The target is a HEPN domain-containing protein from Thermoplasmata, possibly a single domain of it.

Target sequence: MVEKKATSYSVEDAIKIADEIMKLGKDKKYNLGAFIHGLIFAQEYAIYSYKVPQQQIAIIKRDCHKYFKNINNQKKP

Starting nanobody, numbered sequentially like the target: DVQLVESGGGLVQPGGSLRLSCAASESTIKDKAMAWYRQGPGEQRELVAVITSLGVTLYADSVKGRFTISRDNAKNMVYLLMSNLRPEDTAVYYCNRLSGEPWGQGTQVTVSS

Folding the sequences together gives this model.
């Protein structure tokens, strides 16, 4: 029996998907505000459609934020 | 795909700094998310830092505030500036496209007093 692994993924996979989405927005030249709002709609649609528990969403958001905490504190070379 | 050559590793005391370089042989890396990974003895390779195709930088919690990833697309280069190095940073460091293959030889970083 093949078990579905909807929660078994790497953070690398998630970052790669996010980069592809952001490239699409740049390539399509969406209005920035509309694009951000559209991303939030897509998140809500996915949560609704896949019935993602609120506890899991909070954990995922916290995990994502961890990766971004240093971006404003360091100068790029 | 792309041949990637890592360099800049060495032996350094705790608290020291090193700058790693990753040279891409021919291809453009400008449209790709690039990453540094490391692998300690007997361990699995782990993600250390990412620089996205649009230039956003991401870091593993263990290196946050100490490491800086950067890129120079004109030179097909990716860099990792490592500061305040600790013995647990000892590993072979690899550069690659995010989730990419194949792997280069890596560059050894040894942090020892």

All structures and binding effects described here are predictions from modelled interfaces, and none is measured.

Trial 1 makes L58W in the binder's CDR2, and the variant is predicted to bind much worse than the starting design. Leu58 lies against a hydrophobic patch formed by target Ile15, Tyr67 and Phe68. The tryptophan variant cannot be placed reliably, perhaps because the larger ring does not fit this arrangement. The starting design remains the incumbent, the best design so far.

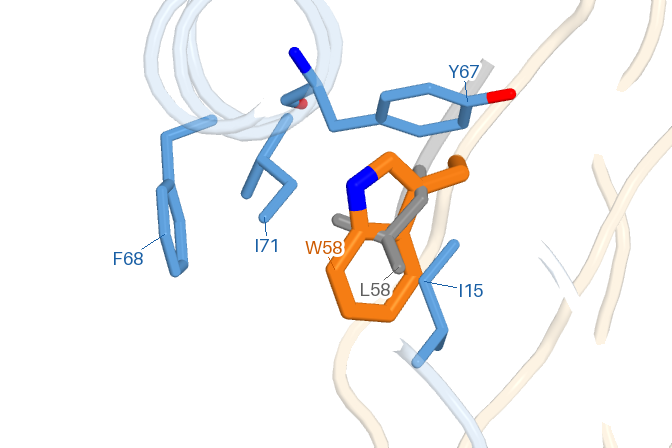
L58W near target Ile15, Tyr67 and Phe68, with the old side chain gray, the new one orange and target residues blue. Throughout, dashed lines are the polar contacts of just the one model drawn; only those that persist from model to model count as bonds in the text.

Trial 2 combines S53T, L58M and Y59W in CDR2 and comes out behind in the prediction. In the incumbent, Ser53 hydrogen-bonds to target Asp19, Leu58 covers the hydrophobic patch, and the Tyr59 backbone pairs with that of target Tyr67. The model finds no dependable orientation for the variant, leaving the cause open, and none of the three is kept.

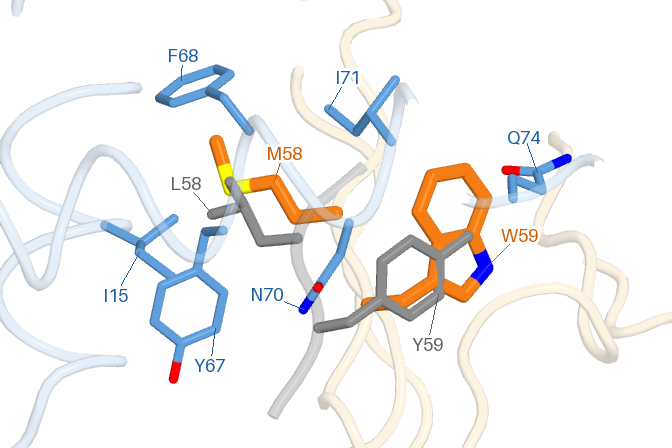
L58M and Y59W with target Ile15, Tyr67, Phe68 and Asn70.

Trial 3 tests S53T alone, which is predicted to be damaging. Ser53 engages target Asp19 through both its backbone and its hydroxyl. Threonine keeps the hydroxyl but adds a methyl branch that might disturb the local geometry, although the modelled complex is too uncertain to show this. Serine stays.

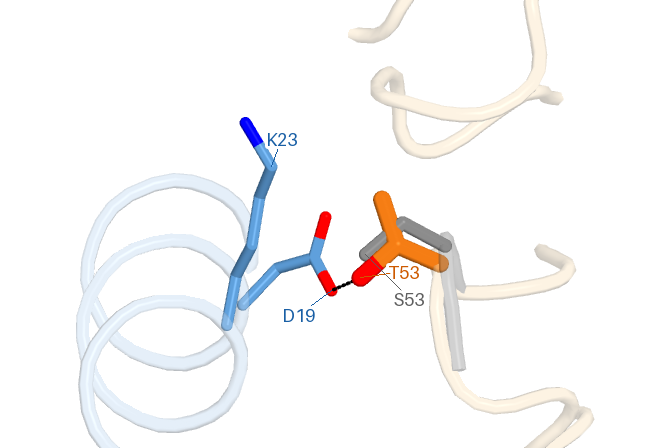
S53T beside target Asp19 and Lys23.

Trial 4 introduces L98Y in CDR3, giving a variant that is expected to be a much weaker binder. Leu98 nestles among target Glu12, Ile15 and Lys16, whose side chains all offer hydrocarbon surface. A long, rigid phenol may fit there poorly, but no reliable placement emerges to confirm it. The incumbent stands.

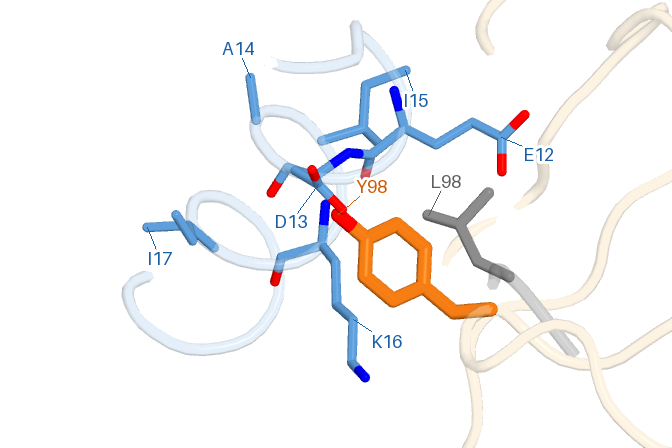
L98Y, overlaid on the earlier design's pose, with target Glu12, Ile15 and Lys16.

In trial 5, V50L and L58E in CDR2 join L98F in CDR3, and the variant is far less likely to bind, by the model. All three original residues touch target Ile15, and the variant has no well-defined binding mode. Placing a charge on a hydrophobic patch and enlarging two neighbours are both plausible costs. The set is dropped.

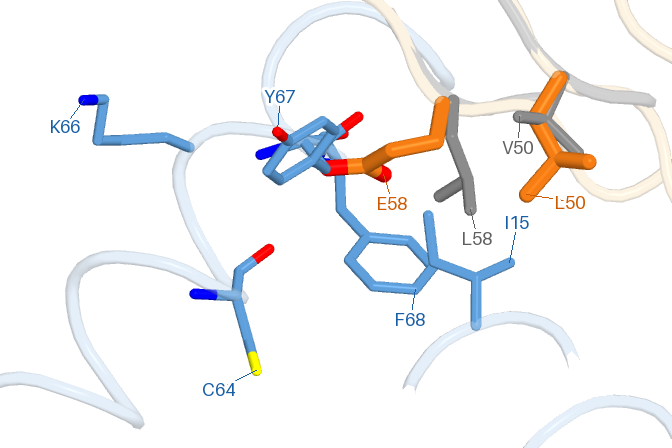
L58E and V50L, overlaid on the earlier design's pose, with target Ile15, Tyr67 and Phe68.

Trial 6 pairs L98I with S99K in CDR3 and is predicted to bind better. Ile98 keeps contact with target Glu12 and Lys16 but leaves Ile15. Where Ser99 only grazed the surface, Lys99 lies along target Glu12, Asp13 and Lys16 and forms a salt bridge with Asp13. Elsewhere, binder Ala33 meets target Asp19, while binder Asp61 leaves target Lys66. A positive charge suits this acidic spot, though the two substitutions are not tested separately. The variant becomes the incumbent.

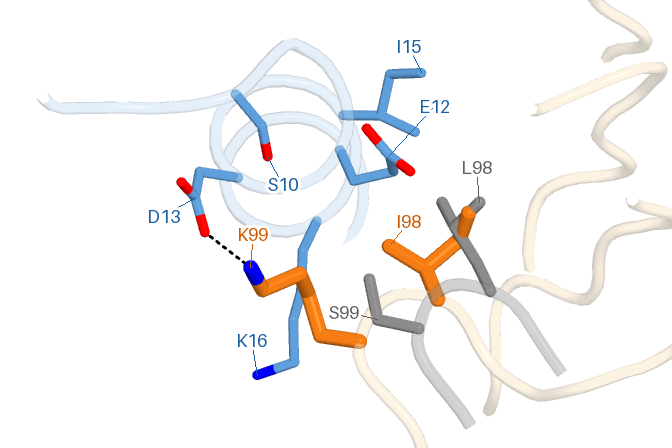
S99K and L98I with target Glu12, Asp13, Ile15 and Lys16.

Trial 7 applies S53T, L58W and Y59W to CDR2, and the result is expected to be a weaker binder than the new incumbent. The nanobody shifts on the target, with Thr53 preserving the hydrogen bonds to target Asp19. Trp58 trades target Ile15 and Phe68 for Asn70 and Ile71 and hydrogen-bonds to the Tyr67 backbone. The backbone at position 59 switches partners from target Tyr67 to Asn70, and binder Thr57 pairs with target Asn72. Binder Val50 loses target Ile15, and binder Lys64 loses its bond to the target Lys66 backbone. These exchanges do not clearly explain the deficit, and the variant is set aside.

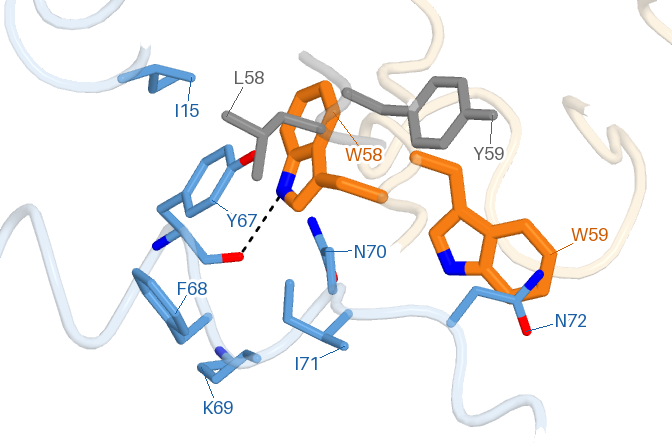
L58W and Y59W with target Tyr67, Asn70, Ile71 and Asn72.

Trial 8, D31H in CDR1, is predicted to bind worse. Both Asp31 and His31 rest against target Lys23, so the contacts reveal no cause. Removing a negative charge beside a lysine may matter. Aspartate is retained.

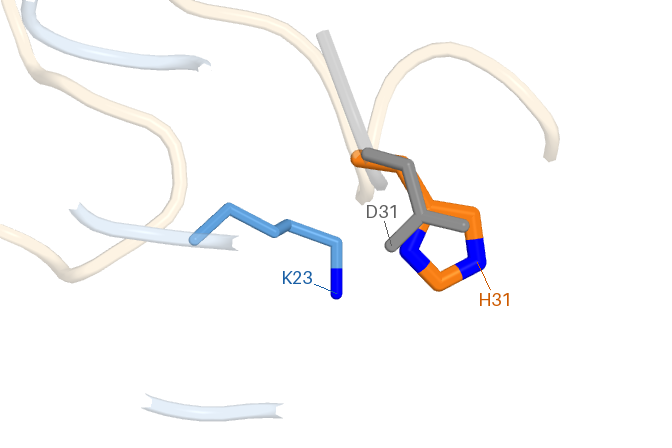
D31H next to target Lys23.

Trial 9 brings V50N, T52W and Y59W into CDR2 and comes out ahead in the prediction. Thr52 scarcely reached target Asp19, whereas Trp52 spans target Ile15, Ala18, Asp19, Tyr67 and Phe68 and hydrogen-bonds to Tyr67. Asn50 replaces valine's contact with Ile15 by its own hydrogen bond to Tyr67.

The nanobody shifts much as in trial 7. The backbones of Trp59 and Thr57 pair with target Asn70 and Asn72, respectively, and binder Val56 meets target Ile71. Binder Leu58 moves from target Ile15 toward Asn70, and the Lys64 bond to target Lys66 is lost. The indole at 52 plausibly covers the hydrophobic surface that Val50 and Leu58 vacate, but the gain belongs to the three substitutions together. All are carried forward.

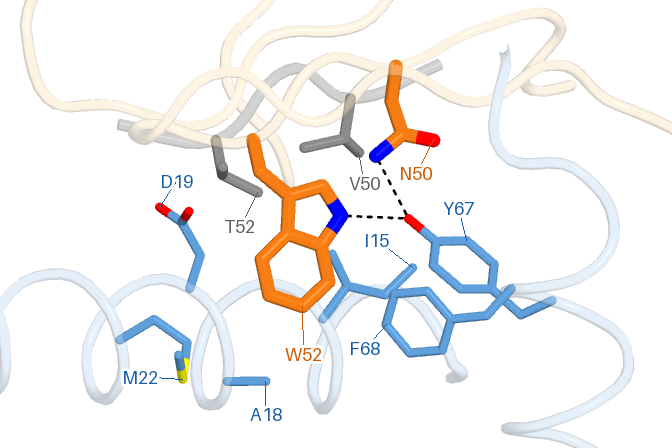
T52W and V50N with target Ile15, Ala18, Asp19, Tyr67 and Phe68.

With K32Y in CDR1 and W52L and W59Y in CDR2, trial 10 is predicted to bind much worse. Lys32 only brushes target Asp19, but Trp52 fills the hydrophobic patch and Trp59 lies along target Asn70 and Asn72. The variant has no trustworthy placement. Loss of the two indoles is a reasonable suspect, and the incumbent is unchanged.

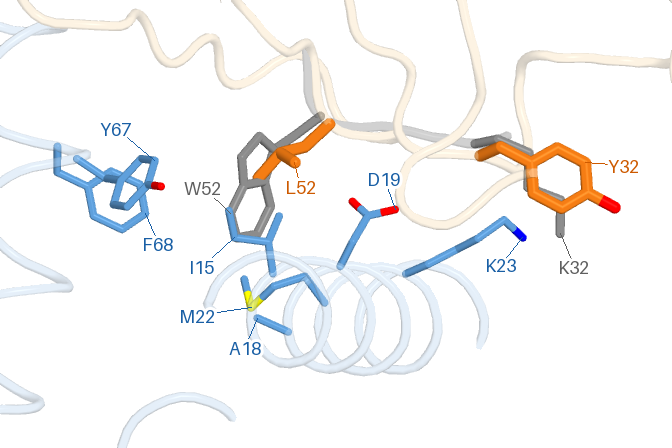
W52L and K32Y with target Ile15, Asp19, Tyr67 and Phe68.

Trial 11 makes L54Y in CDR2, a substitution predicted to be severely damaging. Leu54 sits against target Met22 and Lys26, where a compact aliphatic group can match flexible hydrocarbon chains. Tyrosine may be too large or too rigid, though the model cannot settle on a complex. Leucine stays.

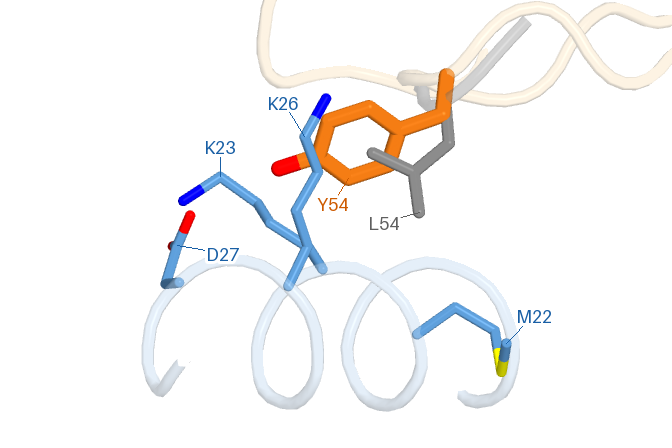
L54Y with target Met22, Lys23 and Lys26.

Trial 12 combines N50F and W52L in CDR2 with K99Q in CDR3 and falls far behind in the prediction. Phe50 touches target Ile15 and Tyr67 but cannot make asparagine's hydrogen bond, and Leu52 reaches only target Asp19. Gln99 offers target Asp13 a neutral hydrogen bond in place of the salt bridge. The nanobody moves, and binder Val56 and Thr57 lose target Ile71 and Asn72. A ring at 50 apparently cannot make up for these losses, and nothing is kept.

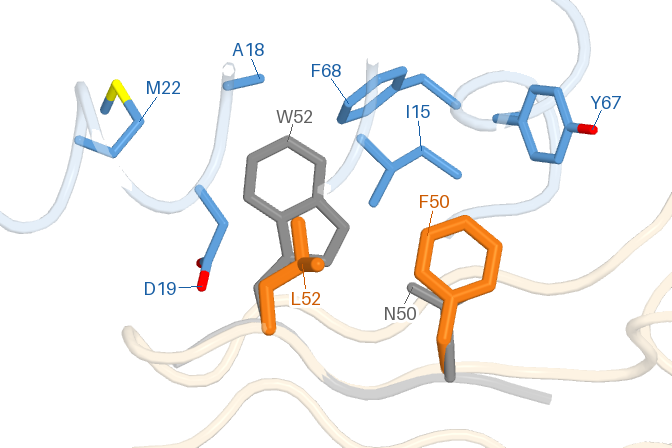
W52L and N50F with target Ile15, Asp19, Tyr67 and Phe68.

For trial 13, K32S in CDR1 accompanies I98W and K99H in CDR3, and the variant is less likely to bind, by the model. Position 32 stays peripheral. Trp98 keeps target Glu12 and exchanges Lys16 for Ile15, while His99 touches only Lys16. Binder Asp31 gains a salt bridge to target Lys23, but binder Tyr37 and Val56 stop nestling against target Glu12 and Ile71. Losing the salt bridge to target Asp13 probably contributes, and the incumbent holds.

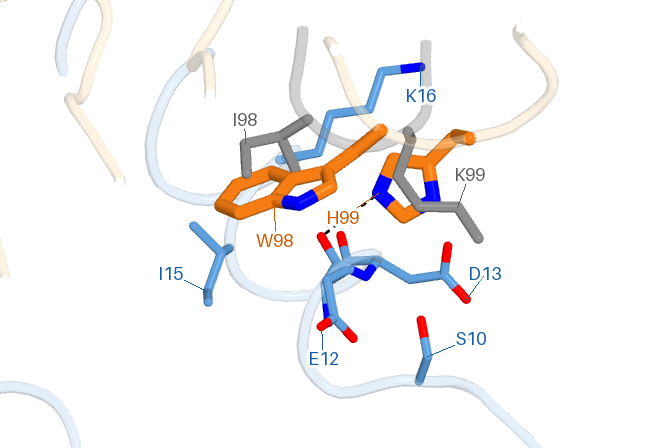
K99H and I98W with target Glu12, Asp13, Ile15 and Lys16.

Trial 14 places L54F and T57I in CDR2, and a much weaker binder is expected. Leu54 contacts target Met22 and Lys26, and Thr57 bonds to the target Asn72 backbone through both its main chain and its hydroxyl. Isoleucine lacks that hydroxyl, and phenylalanine again puts a ring at 54. Either could matter, since the variant's position is unresolved. Neither is adopted.

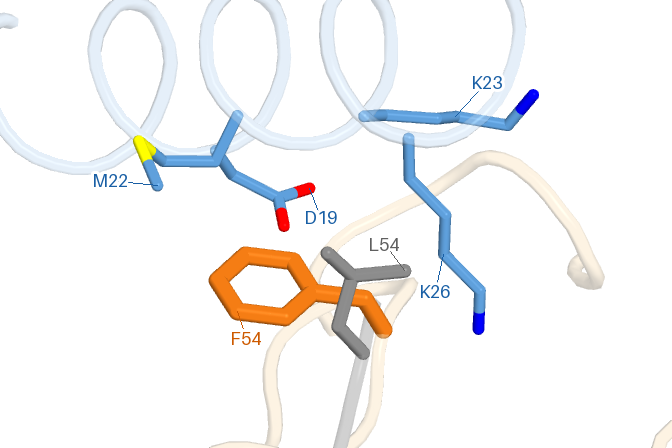
L54F with target Met22, Lys23 and Lys26.

Trial 15, N50G in CDR2, is predicted to bind much worse. The hydrogen bond from Asn50 to target Tyr67 disappears, and glycine makes no lasting contact. Binder Trp52 also loses Tyr67 and binder Val56 loses target Ile71, although framework Leu47 gains target Glu12. This single substitution suggests that Asn50 both binds Tyr67 and helps position its neighbours. It remains in place.

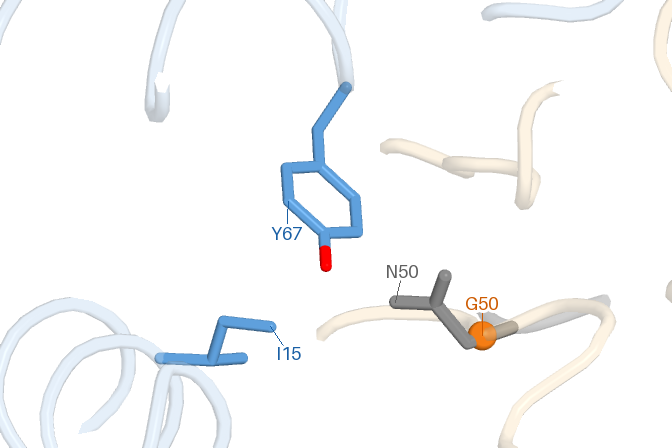
N50G with target Ile15 and Tyr67.

Trial 16 makes L58W in the current incumbent's CDR2, where it is predicted to be advantageous. Leu58 touched target Tyr67, Phe68, Asn70 and Ile71. Trp58 gives up Phe68, keeps the others and adds a hydrogen bond to the Tyr67 backbone, which leucine's side chain cannot donate. Framework Leu47 and Lys64 also settle against target Glu12 and Asn70, respectively.

The same substitution was strongly disfavored in trial 1 and belonged to a losing set in trial 7. A likely difference is that position 58 now faces the target's Asn70–Ile71 segment while Trp52 covers Ile15. The variant becomes the incumbent.

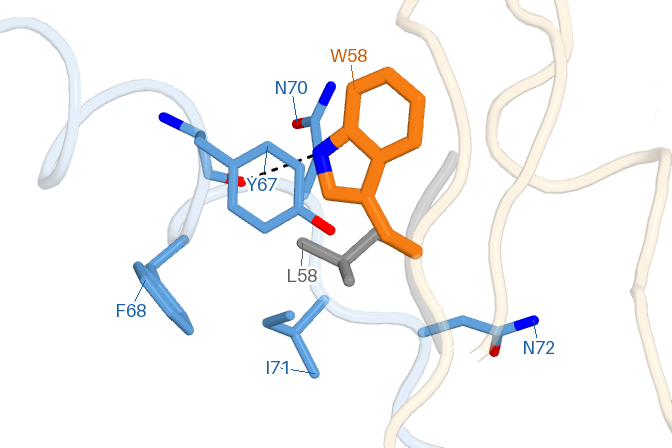
L58W with target Tyr67, Phe68, Asn70 and Ile71.

Trial 17 restores three starting residues through N50V and W58L in CDR2 and I98L in CDR3, and is far less likely to bind, by the model. All three return to target Ile15. The hydrogen bonds from positions 50 and 58 to target Tyr67 vanish, and binder Trp52 loses Tyr67 too. Extra hydrophobic contact at Ile15 seems a poor exchange for this network, so the incumbent stays.

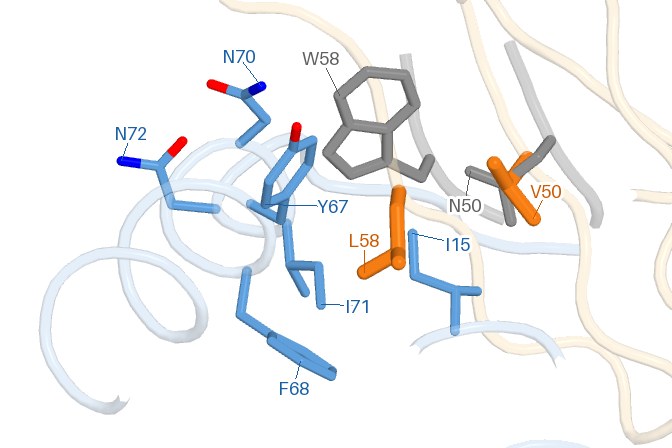
W58L and N50V with target Ile15, Tyr67, Phe68 and Asn70.

Trial 18 joins S53Q and W58I in CDR2 to I98L in CDR3 and comes out far behind in the prediction. Glutamine lengthens the side chain that bonds to target Asp19, isoleucine cannot reproduce the indole's bond to target Tyr67, and leucine reshapes the contact with target Glu12 and Lys16. No credible complex is available to separate these effects, and the set is discarded.

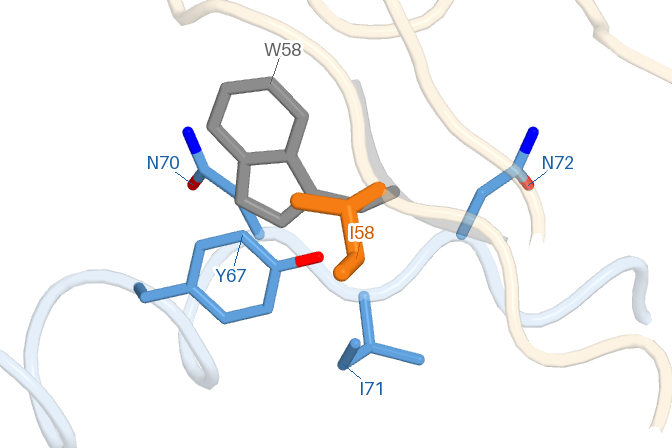
W58I, overlaid on the earlier design's pose, with target Tyr67, Asn70 and Ile71.

Trial 19 makes D31A and K32Y in CDR1 and I98P in CDR3, and is predicted to bind worse. Ala31 only skims target Lys23, and Tyr32 remains as marginal as lysine was. Pro98 keeps target Glu12 but loses Lys16, as does binder Lys99, possibly because proline constrains the loop. Binder Leu47 and Leu54 also withdraw from target Glu12 and Lys23, respectively. The incumbent is retained.

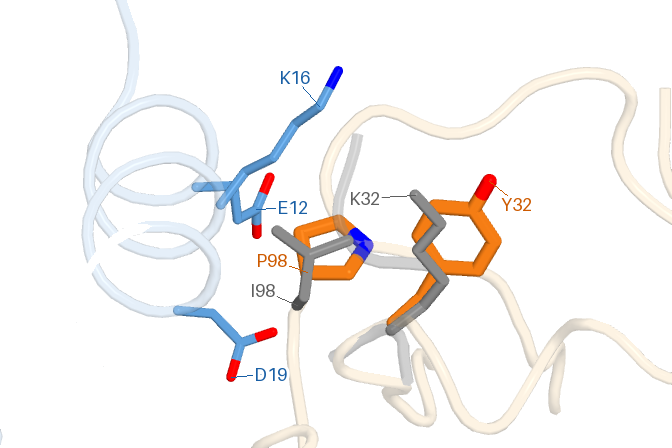
I98P and K32Y with target Glu12, Lys16 and Asp19.

The best design overall comes from trial 16 and carries V50N, T52W, L58W, Y59W, L98I and S99K. Its interface is modelled with confidence, and it is predicted to bind far better than the starting nanobody.

Final sequence: DVQLVESGGGLVQPGGSLRLSCAASESTIKDKAMAWYRQGPGEQRELVANIWSLGVTWWADSVKGRFTISRDNAKNMVYLLMSNLRPEDTAVYYCNRIKGEPWGQGTQVTVSS

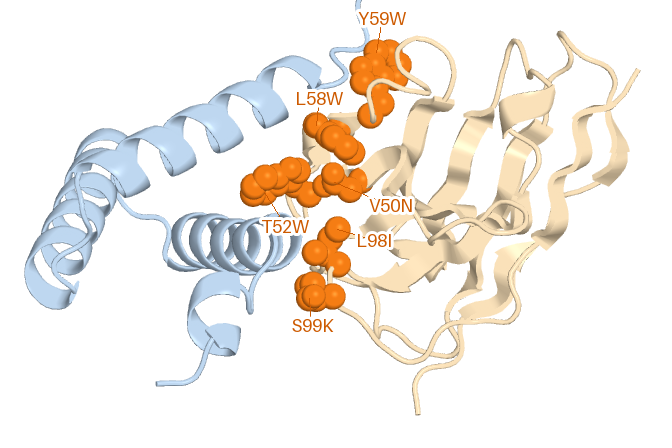
The final complex, with the target pale blue, the binder pale orange and side chains that differ from the start as orange spheres.

The predictions favor a binder whose CDR2 covers the target's Ile15, Ala18, Tyr67 and Phe68 patch while hydrogen-bonding to Tyr67. That calls for a large aromatic donor, tryptophan, at 52 and a small polar amide, asparagine, at 50. With these and Trp59 in place, tryptophan is also preferred at 58, and the backbones of Thr57 and Trp59 pair with target Asn72 and Asn70.

Along the target's Glu12–Lys26 stretch, the model favors a small hydroxyl at 53 for Asp19 and a compact aliphatic residue at 54 for Met22 and Lys26. It also favors aspartate at 31 beside Lys23, and isoleucine at 98 together with a lysine at 99 that reaches Asp13. Framework Tyr37 and Leu47 support the contact with target Glu12.

The predictions argue against aromatic rings at 54 or 98, larger residues at 53, and glycine at 50. Combinations that remove Trp52 or the charge at 99 also fare poorly, although those effects are not isolated. As position 58 shows, whether a bulky side chain is favored depends on its neighbours and on how the binder sits.